Designing a small binder for a phage tail completion protein

A phenylalanine sits in a loop of this target, right beside an aspartate, offering a binder an oily ring and a negative charge side by side. The target is the tail completion protein of an uncultured Caudovirales phage, and the site also takes in an acidic helix, short stretches of strand and a second loop.

The target sequence: MAAVTALRATLAAALANASVWSVFSFPPTSVIANSIYIQPDDEYLTFSNQKYDTVGPTANFKIVMIVPMFDNQANLADIEEFMVAVVNKLADSTLNYRVSNMSAPVVLGLEQGQMLSAELSVSIVTEWS

The starting binder, 67 residues long: SADEAYARRRADRLVDAYQSGRISEEEAVRYFAYKRGTPLPLLSQAFIEVFKENGLYDEFMEEIRRQ

Folding the sequences together gives this model.
């Protein structure tokens, strides 16, 4: 199994919290409310460029968070608390991770209704093999 | 638990949006019962509890049956 595929699955397991949100370890074809999607970031892999470095490359992910959009005031608070809950869930893990940025929320217009989306940038050191 | 508190705050915001007139009954019911994919038990439980506490449960269940 490729190291980044295994790492993406491990990140999904670390963020699992099925009583309050769904987690998917792949880019969405169609998004659902109260969900997280883990996608490759740009750039997906960052290499040290050192020949004798024993640490593998860093894998960069976007964690995309989705909530329903029904009311501007309530939904801003909803996505803000989702952001905090996700960061806290990640902090409870044993992953060697670094978070860098959280995006501003954006509205997604979908067939089933509007959603509010935000992205968390996460980097994890891989064991390359 | 932190998950129960989170779910509770989500439900409180939906009911507040409805009771303050920012969304219609039809919209509130949609988001009260809105689910695609895997069931989310604590979130669903919190919505039910908050709707009951506000005297809205029977009304909203009737609207859900119409949808």
């Amino acid at each position: 199994m490729a190291a980044v595929t295994a790492l993406r699955a491990t990140l999904a397991a670390a963020l699992a919290n099925a009583s309050v949100w769904s987690v998917f370890s792949f880019p969405p074809t169609s998004v659902i409310a109260n969900s997280i999607y883990i996608q490759p970031d740009d750039e997906y892999l960052t290499f040290s460029n050192q020949k004798y470095d024993t640490v593998g490359p860093t894998a960069n992910f976007k964690i995309v968070m989705i909530v329903p959009m029904f009311d501007n005031q309530a939904n801003l608070a909803d996505i803000e608390e989702f952001m905090v809950a996700v960061v806290n869930k990640l902090a409870d893990s044993t992953l060697n991770y670094r978070v860098s940025n959280m995006s501003a929320p954006v509205v997604l217009g979908l067939e089933q209704g509007q959603m509010l989306s935000a992205e968390l940038s996460v980097s994890i050191v891989t064991e390359w093999s | 638990s932190a998950d129960e508190a989170y779910a509770r705050r989500r439900a409180d915001r939906l009911v507040d949006a409805y009771q303050s007139g920012r969304i219609s009954e039809e919209e509130a019911v949609r988001y009260f019962a809105y689910k695609r994919g895997t069931p989310l038990p604590l979130l669903s439980q919190a919505f039910i509890e908050v709707f009951k506490e506000n005297g809205l449960y029977d009304e909203f269940m009737e609207e859900i049956r119409r949808q």

Every structure and binding outcome here is a computational prediction, not a measurement. Each candidate is compared with the parent sequence, meaning the best design so far, and swaps are always made in the binder.

The first candidate is L43I, in helix 3, where leucine rests against target N34 and makes a backbone hydrogen bond with target S19. What is the expected effect on binding?

Prediction: Decline, and a steep one. The model finds no convincing way to dock this candidate. Isoleucine branches close to the backbone, which may disturb the fit beside S19.

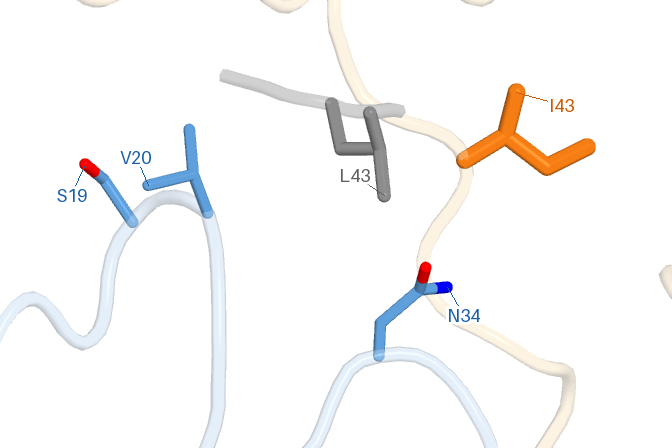
L43I laid onto the parent's pose near target S19, V20 and N34, with the old side chain gray, the new one orange and target residues blue. These views use one predicted model apiece and draw its polar contacts as dashes; some don't hold up in repeat predictions, and the text doesn't count them.

Binder I23, in a loop, leans on target F70. Is I23A an upgrade?

Prediction: No, a downgrade. Alanine still reaches F70, but probably covers less of the ring. Binder Y31 also trades its hydrogen bond to the backbone of target M69 for one to target D78.

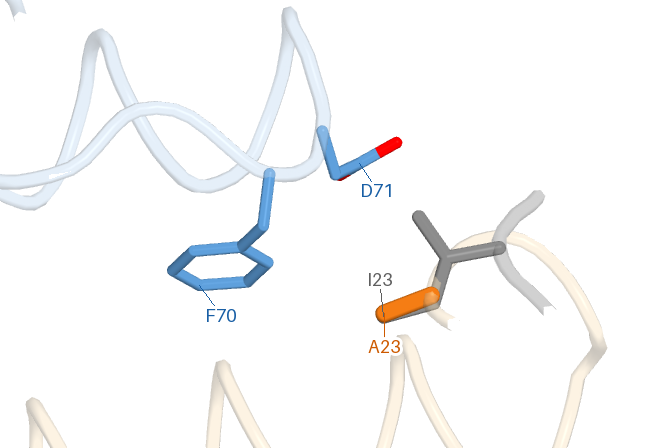
I23A beside target F70 and D71.

P41H replaces a helix 3 proline that lies against target S19. Suppose a colleague expects poorer binding: does the model agree?

Prediction: Yes, much poorer. No reliable pose emerges. A bulky ring may be hard to accommodate so close to the target's loop.

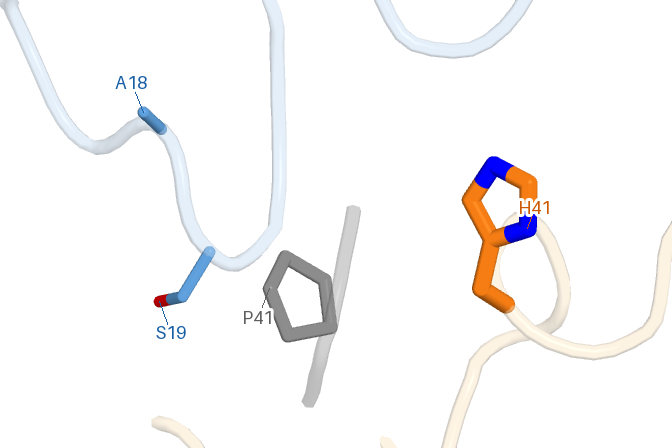
P41H overlaid on the parent's pose, with target A18 and S19.

In helix 1, binder D3 hydrogen-bonds to target N17 and touches target V20. What is the computed verdict on D3Q: tighter, looser or the same?

Prediction: Far looser. Glutamine is longer and uncharged, but with no trustworthy pose to inspect, the cause stays open.

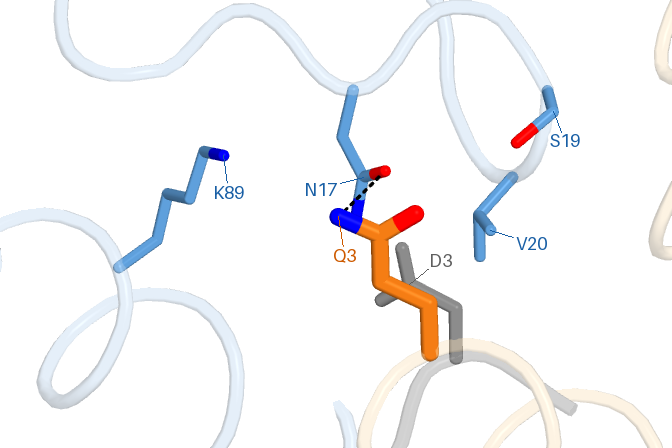
D3Q with target N17, S19, V20 and K89.

The binder's loop residue R22 lies against target D71 and forms a salt bridge with it. Which word suits the modelled binding of R22K, stronger or weaker?

Prediction: Weaker, by a wide margin. The placement becomes uncertain even though the charge is kept. Arginine's flat, forked tip may hold the aspartate in a way lysine cannot.

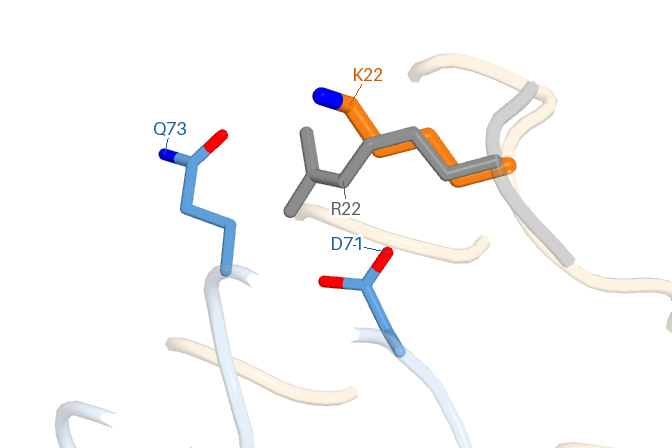
R22K superimposed on the parent's pose near target D71 and Q73.

L14H changes a helix 1 leucine that packs against target F70. What should happen to binding?

Prediction: Decline, a large one. The candidate has no dependable pose. A polar histidine plausibly spoils the oily surface that receives F70.

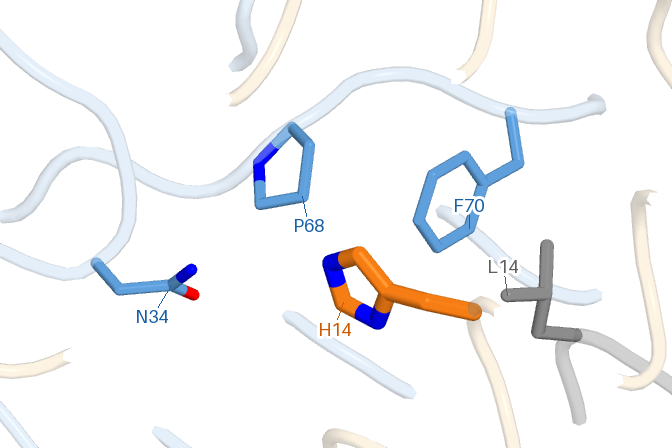
L14H with target N34, P68 and F70.

L43Y returns to the binder leucine that meets target S19 and N34. Does the model call this an upgrade?

Prediction: No, a severe downgrade, again without a credible docking. Since both isoleucine and tyrosine fare badly, this spot seems to need leucine's particular shape.

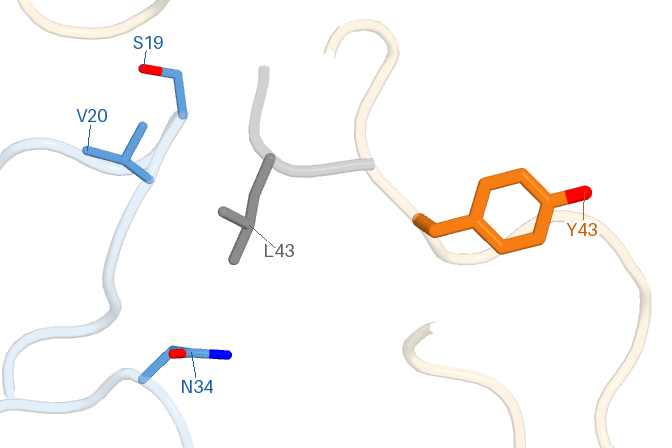
L43Y placed on the parent's pose beside target S19, V20 and N34.

Binder L40, in the loop before helix 3, nestles against target S19, V20, W21 and N34. Would a colleague be right to expect poorer binding from L40H?

Prediction: No, it binds more strongly. Histidine gives up N34, keeps the other contacts and hydrogen-bonds to target S22, including its backbone. Binder R22 also reaches target Q73. The ring likely suits this partly polar patch because it can both pack and hydrogen-bond. L40H joins the parent sequence.

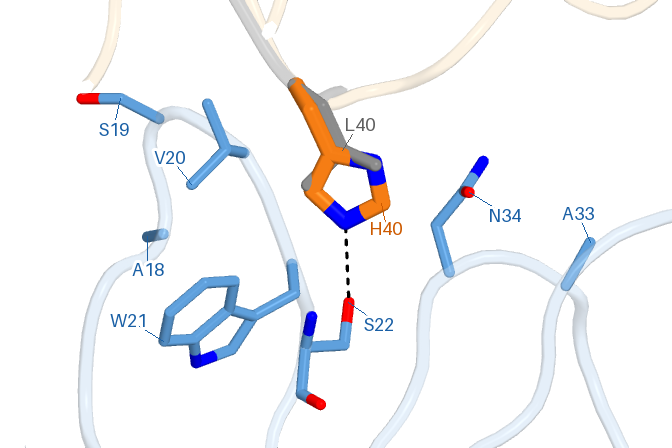
L40H among target A18, S19, V20, W21, S22, A33 and N34.

D3N revisits the binder aspartate next to target N17 and V20. Is predicted binding tighter, looser or the same?

Prediction: Much looser. Asparagine keeps both the hydrogen bond and the packing, and binder A17 adds a contact with target F70. The contacts do not explain the drop.

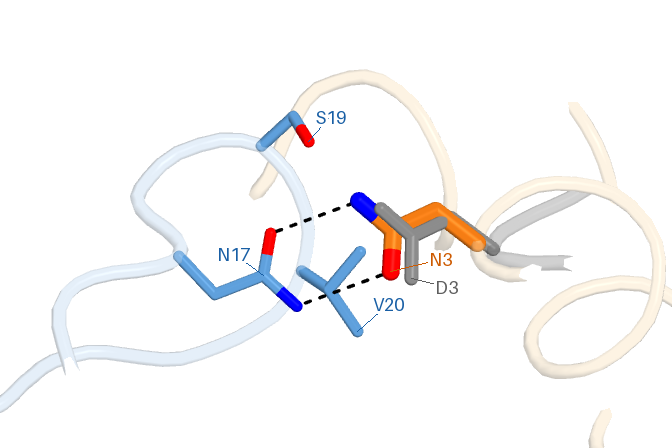
D3N near target N17, S19 and V20.

The next candidate pairs R10Q with L42Y. In helix 1, R10 hydrogen-bonds to target N34 and forms a salt bridge with target D78. In helix 3, L42 touches target S19 and V20, with a backbone hydrogen bond to S19. Stronger or weaker in the model?

Prediction: Neither; about equal. Q10 still touches D78 but loses the polar bonds, while Y42 keeps leucine's contacts. Both swaps may be harmless, or one may offset the other. The parent stays as it is.

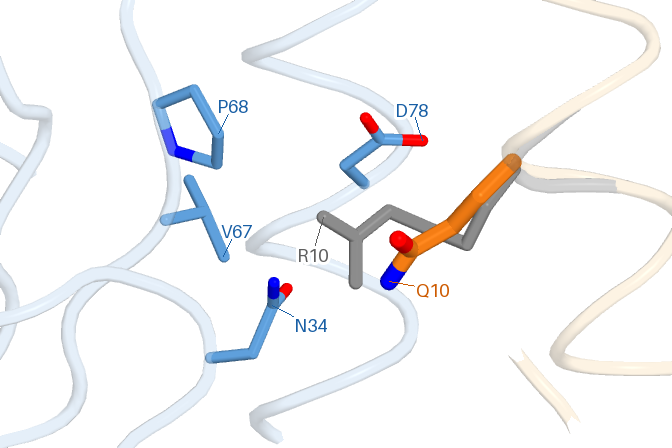
R10Q with target N34, V67, P68 and D78.

A17L enlarges a helix 1 alanine that sits against target D71. Which verdict describes the expected change in binding?

Prediction: Decline, a sharp one. Leucine contacts target A74 instead, binder R13 loses A74, and binder R22 loses its salt bridge to D71. New contacts from binder Y34 and H40 do not make up for it. The larger side chain probably crowds out its neighbours.

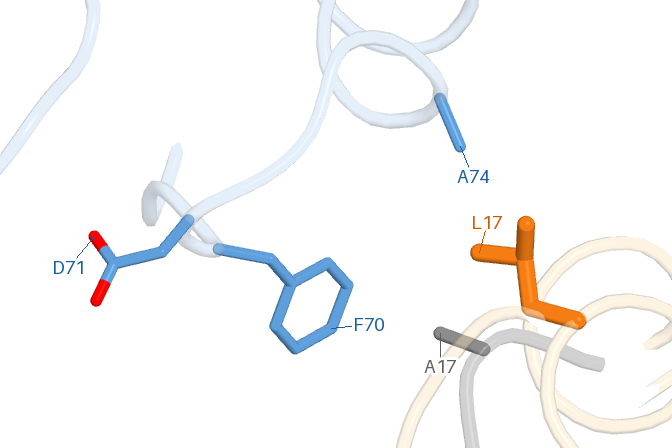
A17L beside target F70, D71 and A74.

Binder K35, in helix 2, hydrogen-bonds to target N34. Is K35Q a predicted upgrade?

Prediction: Yes, an upgrade. Glutamine keeps that bond. Meanwhile binder Y34 gains a hydrogen bond to the backbone of target A33, binder Y31 meets target M69, and binder A17 meets target F70. A shorter, neutral partner for N34 may let the helix settle more snugly. K35Q is carried forward.

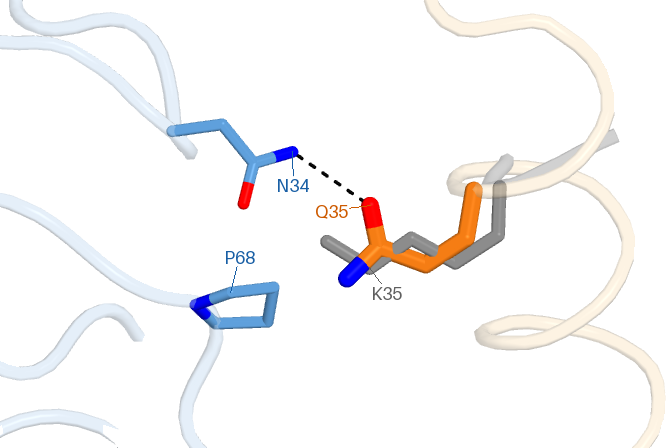
K35Q with target N34 and P68.

Now Y31Q comes with V50A. In helix 2, Y31 covers target P68, M69 and F70 and hydrogen-bonds to the M69 backbone, while V50 in helix 3 has no lasting target contact. A colleague expects poorer binding; is that what the model finds?

Prediction: No, binding is stronger. Q31 retains only F70, which binder E27 now touches and binder A17 leaves. A50 stays out of the interface. The contacts offer no clear explanation, and neither swap can be credited alone. Both enter the parent sequence.

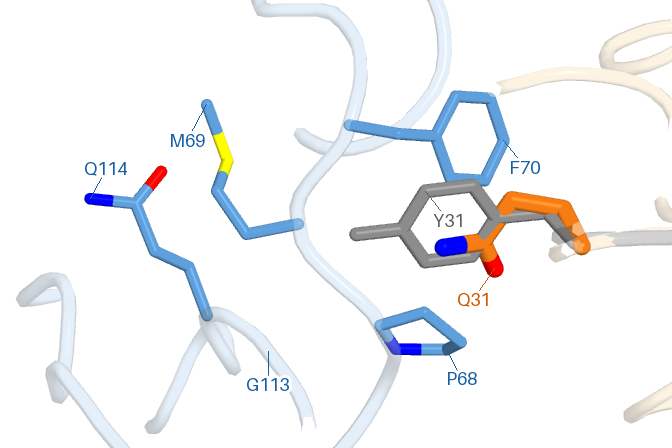
Y31Q near target P68, M69, F70, G113 and Q114.

Y6F and R10H both alter helix 1. Y6 lies on target V20, E81 and F82, and R10 bonds to target N34 and D78. What is the modelled verdict: tighter, looser or the same?

Prediction: Looser. F6 extends its reach to target W21 and A85, while H10 merely touches D78. The lost salt bridge is a tempting culprit, but the R10Q candidate also lacks it and holds level, so the cause is unresolved.

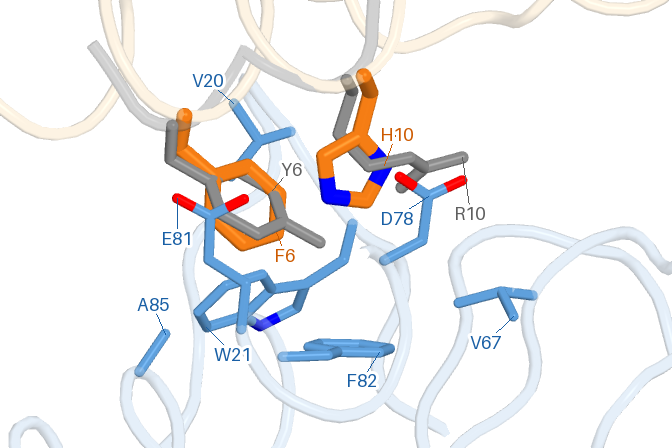
Y6F and R10H with target V20, W21, V67, D78, E81, F82 and A85.

Q31H is combined with H40L. Binder Q31 touches target F70, and binder H40 lies along target S19 to S22, hydrogen-bonding to S22 and the A18 backbone. Is computed binding stronger or weaker?

Prediction: Much weaker. H31 keeps F70, but L40 holds only W21. Binder R10 shifts from target D78 toward V20 and N34, and binder E27 leaves F70. This fits the earlier benefit of histidine at position 40, though Q31H may share the blame.

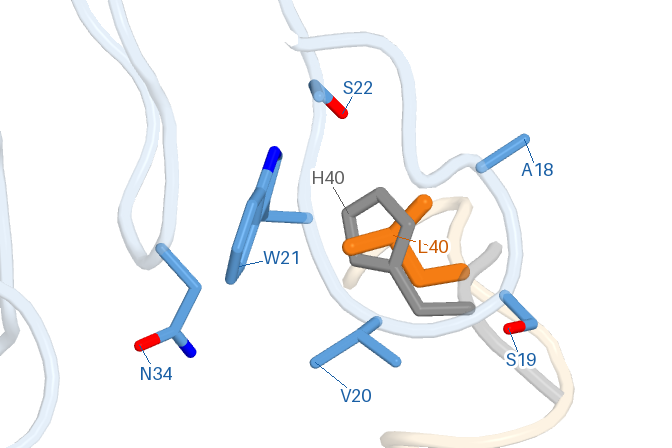
H40L beside target A18, S19, V20, W21, S22 and N34.

P41T is another swap of the binder proline resting on target S19. What change in binding is expected?

Prediction: None. Threonine exchanges the packing for a backbone hydrogen bond with S19, plausibly using the amide hydrogen that proline lacks. A compact residue seems acceptable where histidine is not. The parent keeps proline.

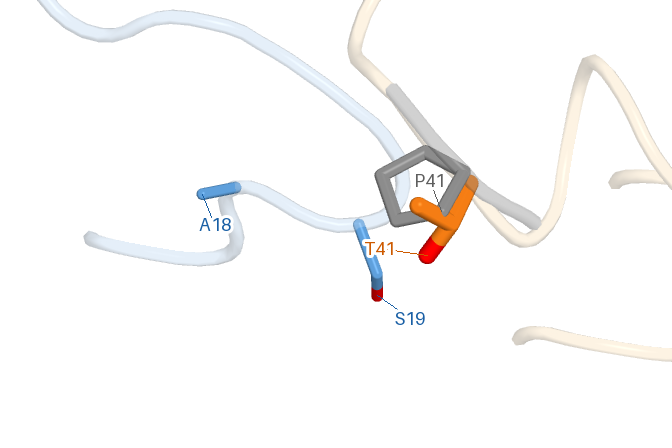
P41T with target A18 and S19.

D3Y puts a ring in place of the binder aspartate that meets target N17 and V20. Is it an upgrade in the model?

Prediction: No, more of a sidegrade, and it is not kept. Tyrosine drops the N17 bond and lies against target V20 and W21. So negative charge is not essential here, and the extra packing may supply something that asparagine and glutamine cannot.

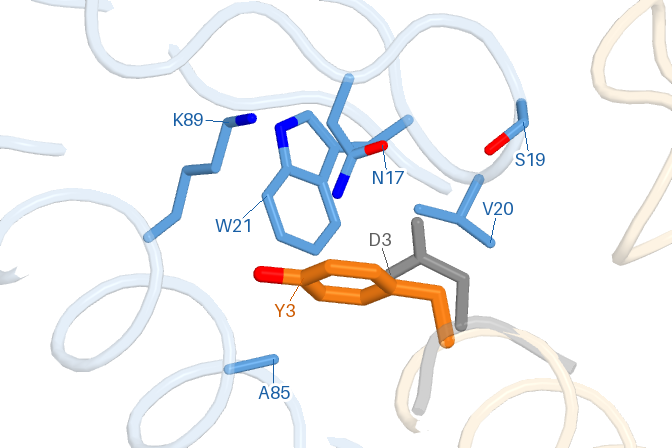
D3Y among target N17, S19, V20, W21, A85 and K89.

Y34F and Q35I change neighbours in helix 2. Y34 packs against target A33 and hydrogen-bonds to its backbone, and Q35 hydrogen-bonds to target N34. Is a colleague who expects poorer binding backed by the model?

Prediction: No, binding is comparable. F34 stays on A33, I35 only grazes N34, and binder I23 picks up target D71. The lost hydrogen bonds appear dispensable in this combination. Neither swap is adopted.

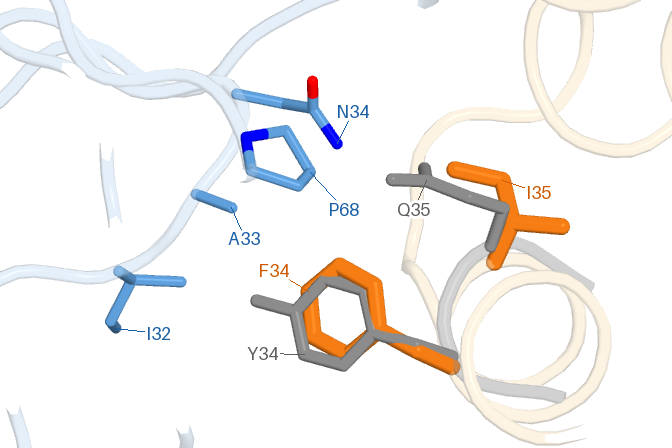
Y34F and Q35I with target I32, A33, N34 and P68.

The best design overall carries Y31Q, K35Q, L40H and V50A. It is predicted to bind far better than the start, with a confidently modelled interface.

Its sequence: SADEAYARRRADRLVDAYQSGRISEEEAVRQFAYQRGTPHPLLSQAFIEAFKENGLYDEFMEEIRRQ

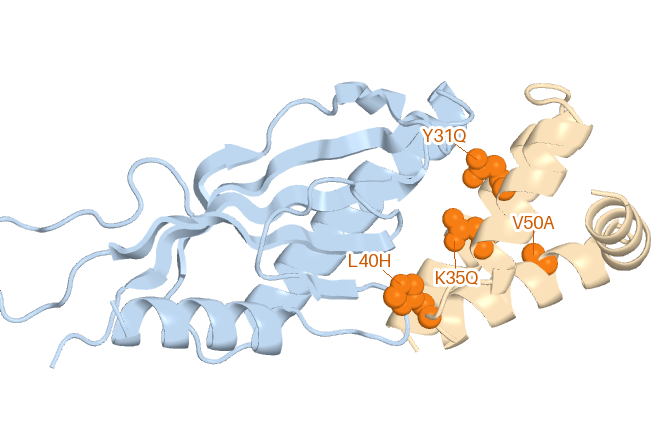
The final complex, with the target pale blue, the binder pale orange and side chains that differ from the start as orange spheres.

So what does this target want? Around target F70, the predictions favor oily side chains at binder L14 and I23 over a polar ring at 14 or a trimmed side chain at 23. Beside target D71, they favor arginine at 22 over lysine, and a small alanine at 17 over leucine. Binder R9, R10 and R13 face the acidic target D78 and E81, with binder Y6 alongside, though R10 can be exchanged in at least one pairing and R9 and R13 are untested.

Along target A18 to S22, the predictions favor histidine at binder position 40 for packing plus hydrogen bonds, a compact proline or threonine at 41, and leucine at 43, with the backbone of 42 bonded to S19. Position 3 takes aspartate or tyrosine. In helix 2, glutamine beats lysine at 35, and glutamine at 31 is favored together with alanine at 50. The swaps to avoid include extra bulk at 17, 41 and 43, and several that look conservative: L43I, R22K, D3N and D3Q all bring large predicted losses.